The target is a lipocalin-like domain-containing protein from Bacteroidota. The site of interest spans several strands, their neighbouring loops and a helical residue, and the binder is a nanobody.

Target sequence: MTSLSASGATTTVTSGTWKITLYDDSGNNETSDYTSYSFKFEDDGTLKATSGGTTHLGTWSISDDDDSPEDIDLNIFFAAPEKLEELTDDWDILEYTSSQIRLRDVSGGSGETDLLTFELI

Starting nanobody: QVQLAESGGGLVQPGGSLRLSCSASGGDITFNIMGWYRQAPGKQRELVASIFNSPAGVTNYADSVKGRFTISRDNVEKRVYLEMNNLKPEDTAVYYCNARRLKTKYWGQGTQVTVSS

Numbering is sequential along each chain and follows no antibody scheme. The structures and the changes in binding are all computed, and none is measured.

At the start, binder Ile33 (CDR1), Phe52 (CDR2) and Arg100 (CDR3) gather around target Phe77, while binder Val58 rests against target Leu57. Binder Lys103 and Lys105 form salt bridges with target Asp89 and Glu85, respectively. Each candidate is made from, and compared with, the best design so far, called the template.

## Candidate 1

Q: What does F52S, in CDR2, do?

A: Predicted affinity decreases. Binder Phe52 covers target Gly58, Thr59 and Phe77, and serine is probably too small and polar to replace it, although the variant cannot be placed reliably. The template stays.

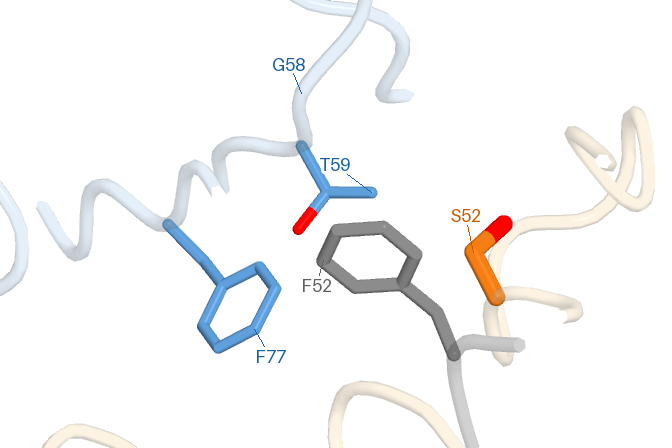
F52S beside target Gly58, Thr59 and Phe77, with the old side chain gray, the new one orange and target residues blue. Only one of the repeated predictions is pictured each time, with dashes for its possible hydrogen bonds; some don't hold up in repeat predictions, and the text doesn't count them.

## Candidate 2

Q: How does K103H, in CDR3, fare?

A: Predicted affinity is about the same. Binder Lys103 pairs with target Asp89, a salt bridge that a mostly neutral histidine would be unlikely to keep. The variant's position is uncertain, so contacts do not explain the tolerance. Lysine stays.

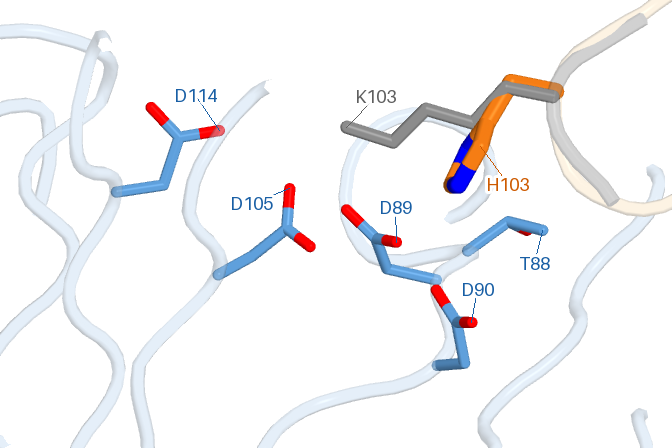
K103H laid onto the template's pose, near target Thr88, Asp89 and Asp90.

## Candidate 3

Q: What happens when F52L is paired with the CDR3 mutation L102E?

A: The pair is predicted to destabilize the complex and is dropped. No dependable structure emerges. Binder Leu102 only grazes target Asp90, which might repel a glutamate, but neither mutation can be blamed individually.

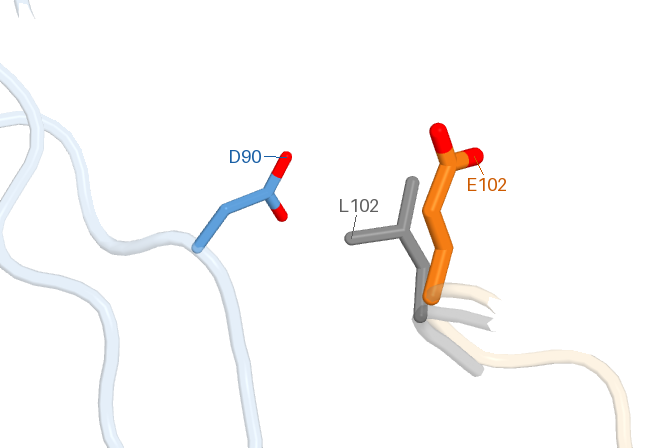
L102E laid onto the template's pose, beside target Asp90.

## Candidate 4

Q: What do F52Y and V58H do together in CDR2?

A: Predicted affinity increases. Binder Tyr52 keeps the phenylalanine's contacts and also reaches target Leu57, hydrogen bonding to its backbone. Binder His58 touches target Leu57 as valine did, and adds packing and a hydrogen bond with target Thr46.

Elsewhere, binder Ala56 meets target Asp44, binder Arg100 reaches target Ala79, and binder Lys103 hydrogen bonds to the backbone of target Glu86. Rings bearing polar groups plausibly suit these partly polar strands, but the credit cannot be divided. This candidate becomes the template.

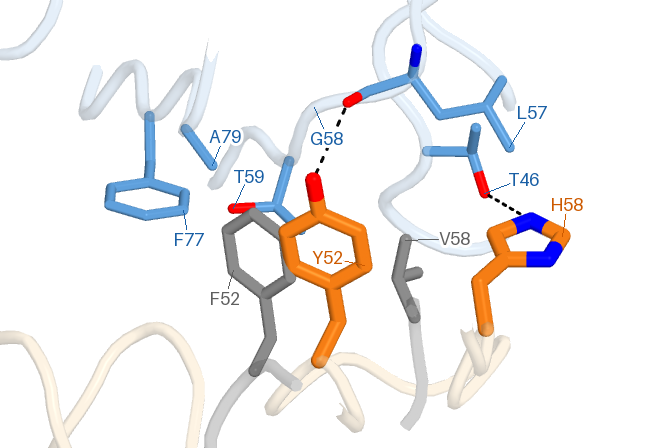
F52Y and V58H with target Thr46, Leu57, Gly58, Thr59 and Phe77.

## Candidate 5

Q: What follows from N32V in CDR1 with A56R in CDR2?

A: Predicted affinity decreases sharply, and the template stays. Binder Asn32 lies against target Phe77, and binder Ala56 against target Asp44. Arginine might seem a natural partner for that aspartate, yet no reliable arrangement is found. Either mutation could be responsible.

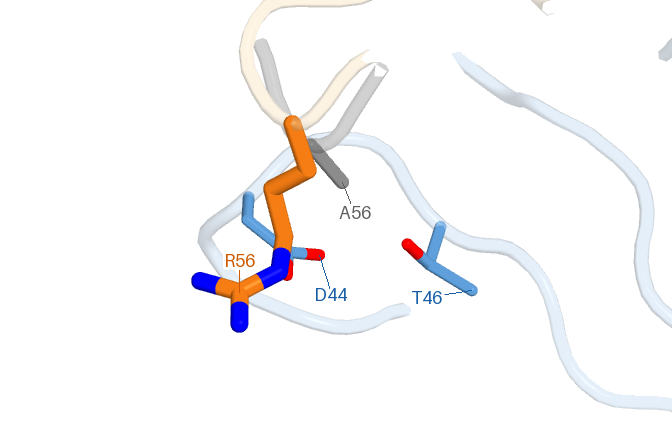
A56R laid onto the template's pose, near target Asp44 and Thr46.

## Candidate 6

Q: How does A56M combine with R100F?

A: The combination is predicted to destabilize the complex greatly and is discarded. Binder Arg100 touches target Phe77 and Ala79 and forms a salt bridge with Glu85. Phenylalanine cannot supply that charge, and methionine adds bulk near target Asp44. Without a trustworthy structure, both remain possible causes.

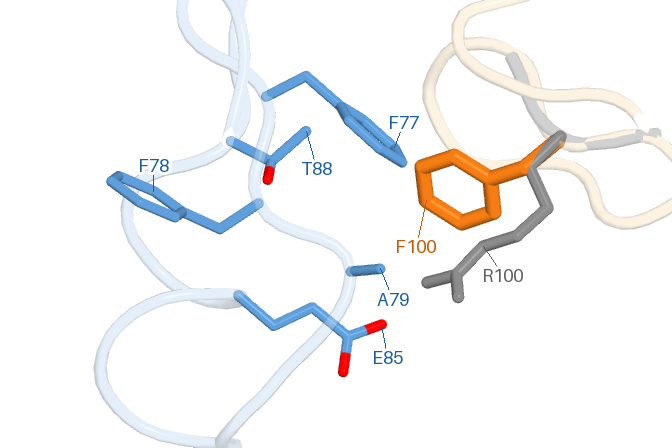
R100F laid onto the template's pose, near target Phe77, Ala79 and Glu85.

## Candidate 7

Q: What does A56K do alone?

A: It brings a large decrease in predicted affinity, so alanine stays. The lysine cannot be located with confidence, but the spot beside target Asp44 may need a small side chain more than an opposite charge. Bulk here could also have contributed in candidates 5 and 6.

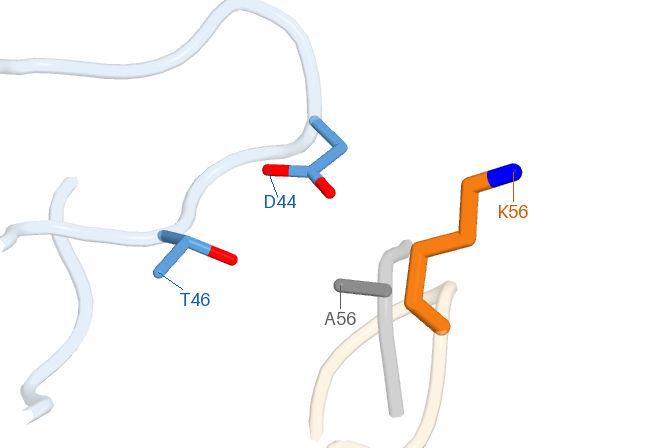
A56K beside target Asp44 and Thr46.

## Candidate 8

Q: What is the effect of R100L with L102S?

A: Predicted affinity decreases steeply, and neither mutation is kept. Leucine cannot reproduce binder Arg100's salt bridge to target Glu85. Serine offers less surface than binder Leu102, which in this template lies along target Thr88, Asp89 and Asp90. Either loss may matter, and the new geometry is unresolved.

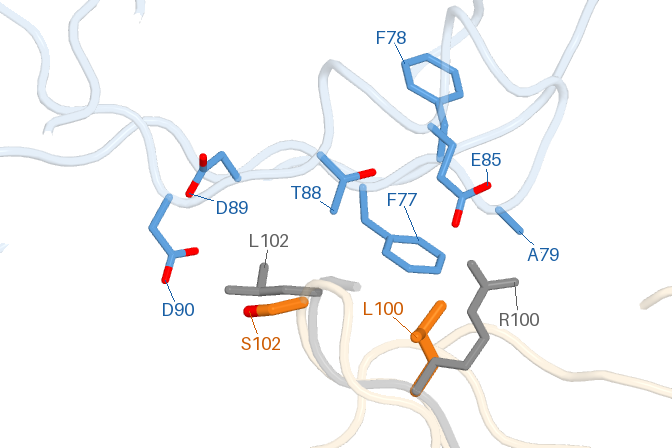
R100L and L102S laid onto the template's pose, near target Phe77, Glu85, Thr88, Asp89 and Asp90.

## Candidate 9

Q: How does L102Y fare?

A: It is predicted to destabilize the complex, so leucine stays. Binder Tyr102 still touches target Thr88, Asp89 and Asp90, but binder Arg100 loses contact with target Ala79. The larger ring may nudge CDR3 out of place.

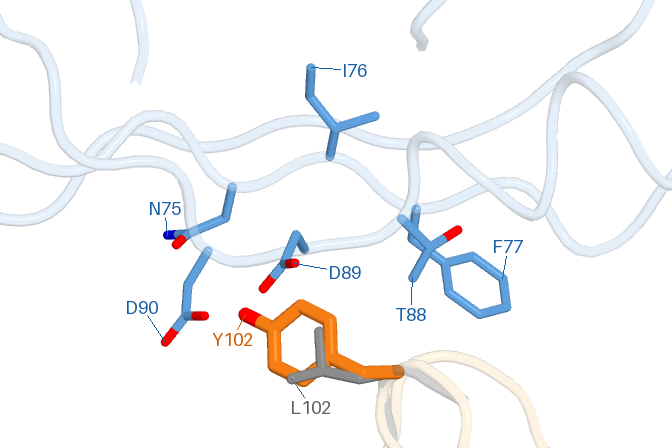
L102Y with target Phe77, Thr88, Asp89 and Asp90.

## Candidate 10

Q: What does L102H do at the same position?

A: Predicted affinity decreases. The nanobody adopts a different pose, in which its His102 hydrogen bonds to target Asp89 and Asp114 and touches Trp91, Asp105 and Asp114. These local gains apparently do not repay leaving the earlier arrangement, and the template stays.

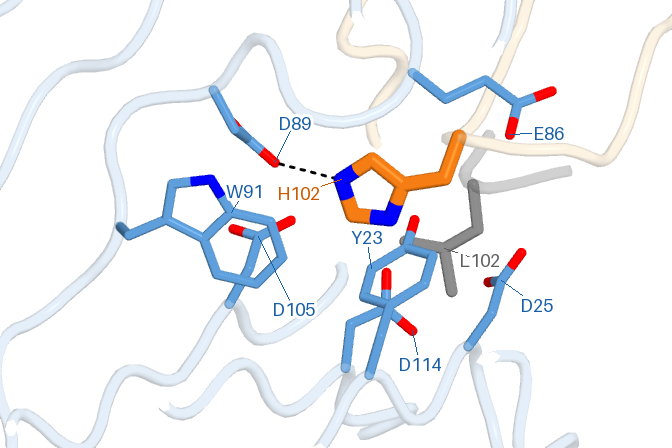
L102H with the old binder laid onto the new pose, near target Asp89, Trp91, Asp105 and Asp114.

## Candidate 11

Q: What happens with Y52L?

A: Predicted affinity increases greatly. Binder Leu52 covers target Leu57, Gly58, Thr59 and Phe77 as tyrosine did, without the backbone hydrogen bond. Binder Asn32 gains a hydrogen bond to target Thr59, and binder Lys103 a salt bridge to target Asp89. Meanwhile, binder Ala56 and His58 let go of target Asp44 and Thr46, respectively.

A more compact hydrophobic side chain may let the neighbouring loops settle better. This casts suspicion on L102E in candidate 3, although that background differed. The Leu52 design becomes the template.

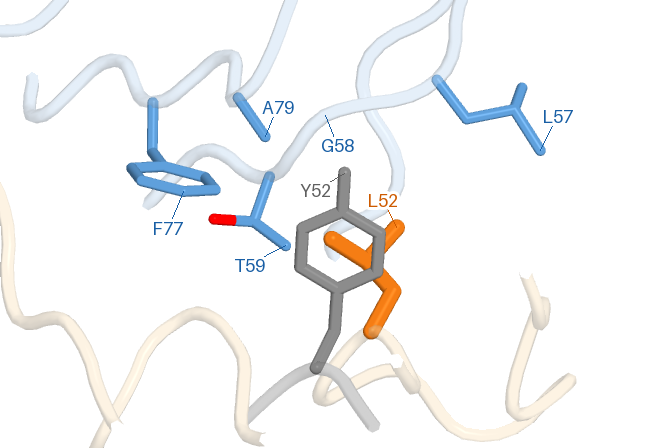
Y52L with target Leu57, Gly58, Thr59 and Phe77.

## Candidate 12

Q: What do I33F in CDR1 and N53K in CDR2 do together?

A: They are predicted to destabilize the complex severely and are dropped. In the template, binder Ile33 contacts target Phe77 and binder Asn53 just brushes target Thr59. The variant sits differently, with its Phe33 on target Thr88 and its Lys53 forming salt bridges to target Asp90 and Asp105. Either added bulk or added charge could drive the move.

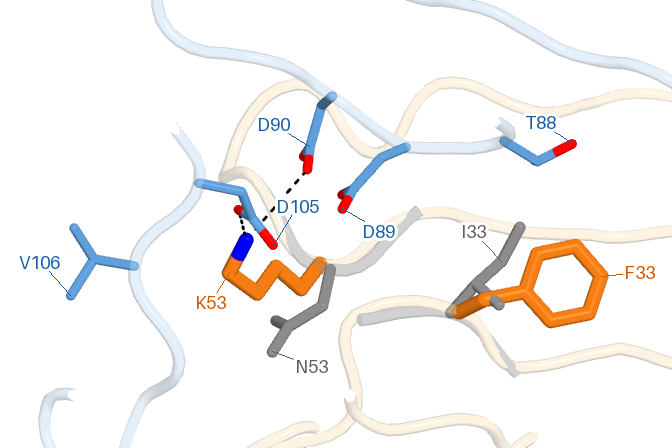
I33F and N53K with the old binder laid onto the new pose, near target Thr88, Asp90 and Asp105.

## Candidate 13

Q: How does S54N, in CDR2, fare?

A: It is predicted to stabilize the complex. Binder Ser54 hardly reaches target Thr46, whereas Asn54 hydrogen bonds to it, probably because the longer side chain spans the gap. The mutation joins the template.

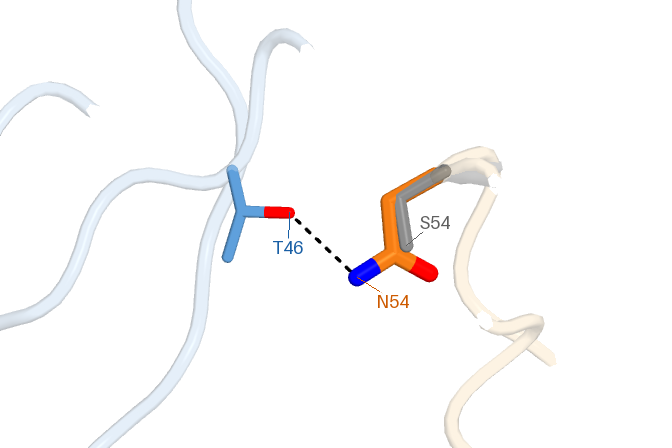
S54N beside target Thr46.

## Candidate 14

Q: What is the effect of L52Q?

A: Predicted affinity decreases sharply. Binder Gln52 hydrogen bonds to the backbone of target Leu57, but of leucine's packing partners it keeps only target Thr59. Binder Asn32 and Asn54 lose their hydrogen bonds to target Thr59 and Thr46, respectively.

New hydrogen bonds, from binder Asn54 to the target Gly45 backbone and from binder His58 to target Thr46, do not compensate. Nonpolar coverage seems to matter more here, and leucine stays.

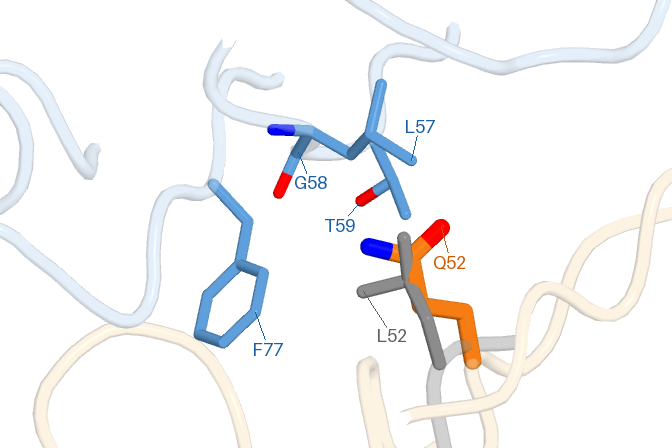
L52Q with target Leu57, Gly58, Thr59 and Phe77.

## Candidate 15

Q: What follows from I33F with L52V?

A: A large decrease in predicted affinity leaves the template unchanged. Binder Ile33 and Leu52 both lean on target Phe77, so enlarging one and shortening the other may spoil their shared fit. The variant's placement is unreliable, and the two effects cannot be separated.

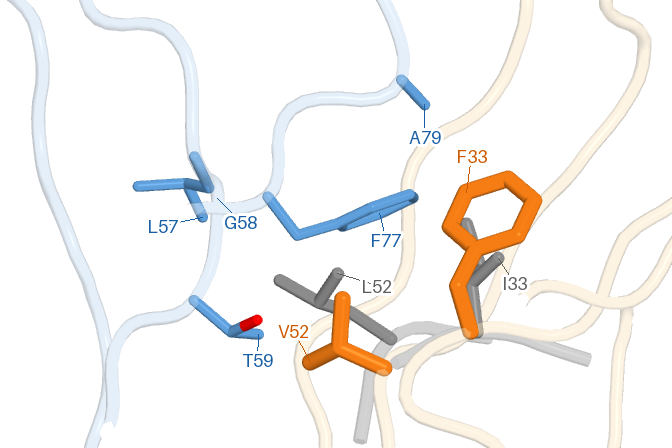
I33F and L52V with target Leu57, Gly58, Thr59 and Phe77.

## Candidate 16

Q: What does L102F do?

A: It is predicted to destabilize the complex and is not kept. Binder Phe102 retains leucine's contacts and adds target Asn75, while binder Lys103 gains packing and a backbone hydrogen bond with target Glu86. However, binder Asn32 loses its hydrogen bond to target Thr59. As with tyrosine and histidine, a ring here seems to disturb the interface elsewhere.

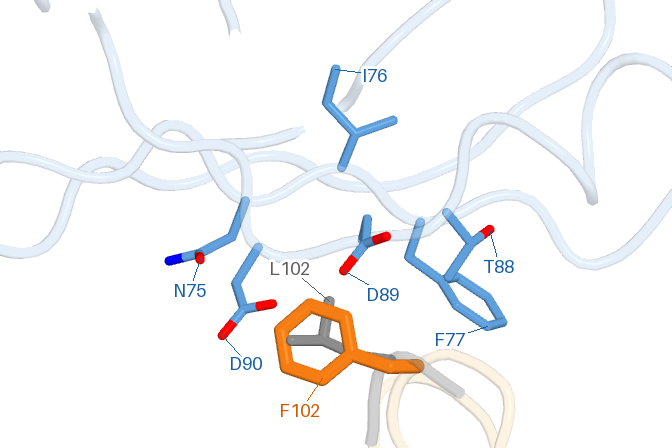
L102F with target Asn75, Thr88, Asp89 and Asp90.

## What the target wants

The best design overall is candidate 13, which differs from the start by F52L, S54N and V58H and has far higher predicted affinity.

Final nanobody: QVQLAESGGGLVQPGGSLRLSCSASGGDITFNIMGWYRQAPGKQRELVASILNNPAGHTNYADSVKGRFTISRDNVEKRVYLEMNNLKPEDTAVYYCNARRLKTKYWGQGTQVTVSS

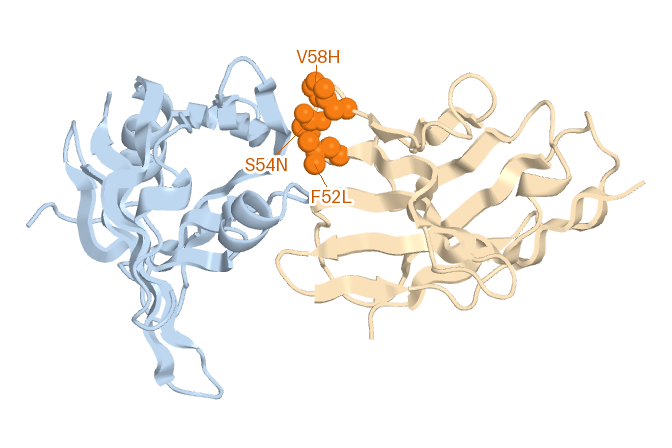
The final complex, with the target pale blue, the binder pale orange and side chains that differ from the start as orange spheres.

The predictions favor a cluster around target Phe77, formed in the confidently modelled final interface by binder Asn32, Ile33, Leu52 and Arg100. Binder position 52 does best with a medium-sized hydrophobic side chain that also covers target Leu57, Gly58 and Thr59. Nearby, binder Asn32 and Asn54 offer neutral hydrogen-bonding groups to target Thr59 and Thr46, while binder Pro55 and His58 rest on target Asp44 and Leu57.

In CDR3, the predictions favor keeping the positive Arg100 opposite target Glu85 and the aliphatic Leu102 along target Thr88 to Asp90. Binder position 103 accepts lysine or histidine.

On the binder, they disfavor serine or glutamine at 52, rings at 102, and lysine, perhaps any long side chain, at 56. Phenylalanine at 33 and replacements for Arg100 also look unfavorable, though these appear only in paired mutations. Extra hydrogen bonds or salt bridges are not enough to raise predicted affinity in the candidates that give up the central packing or shift the pose.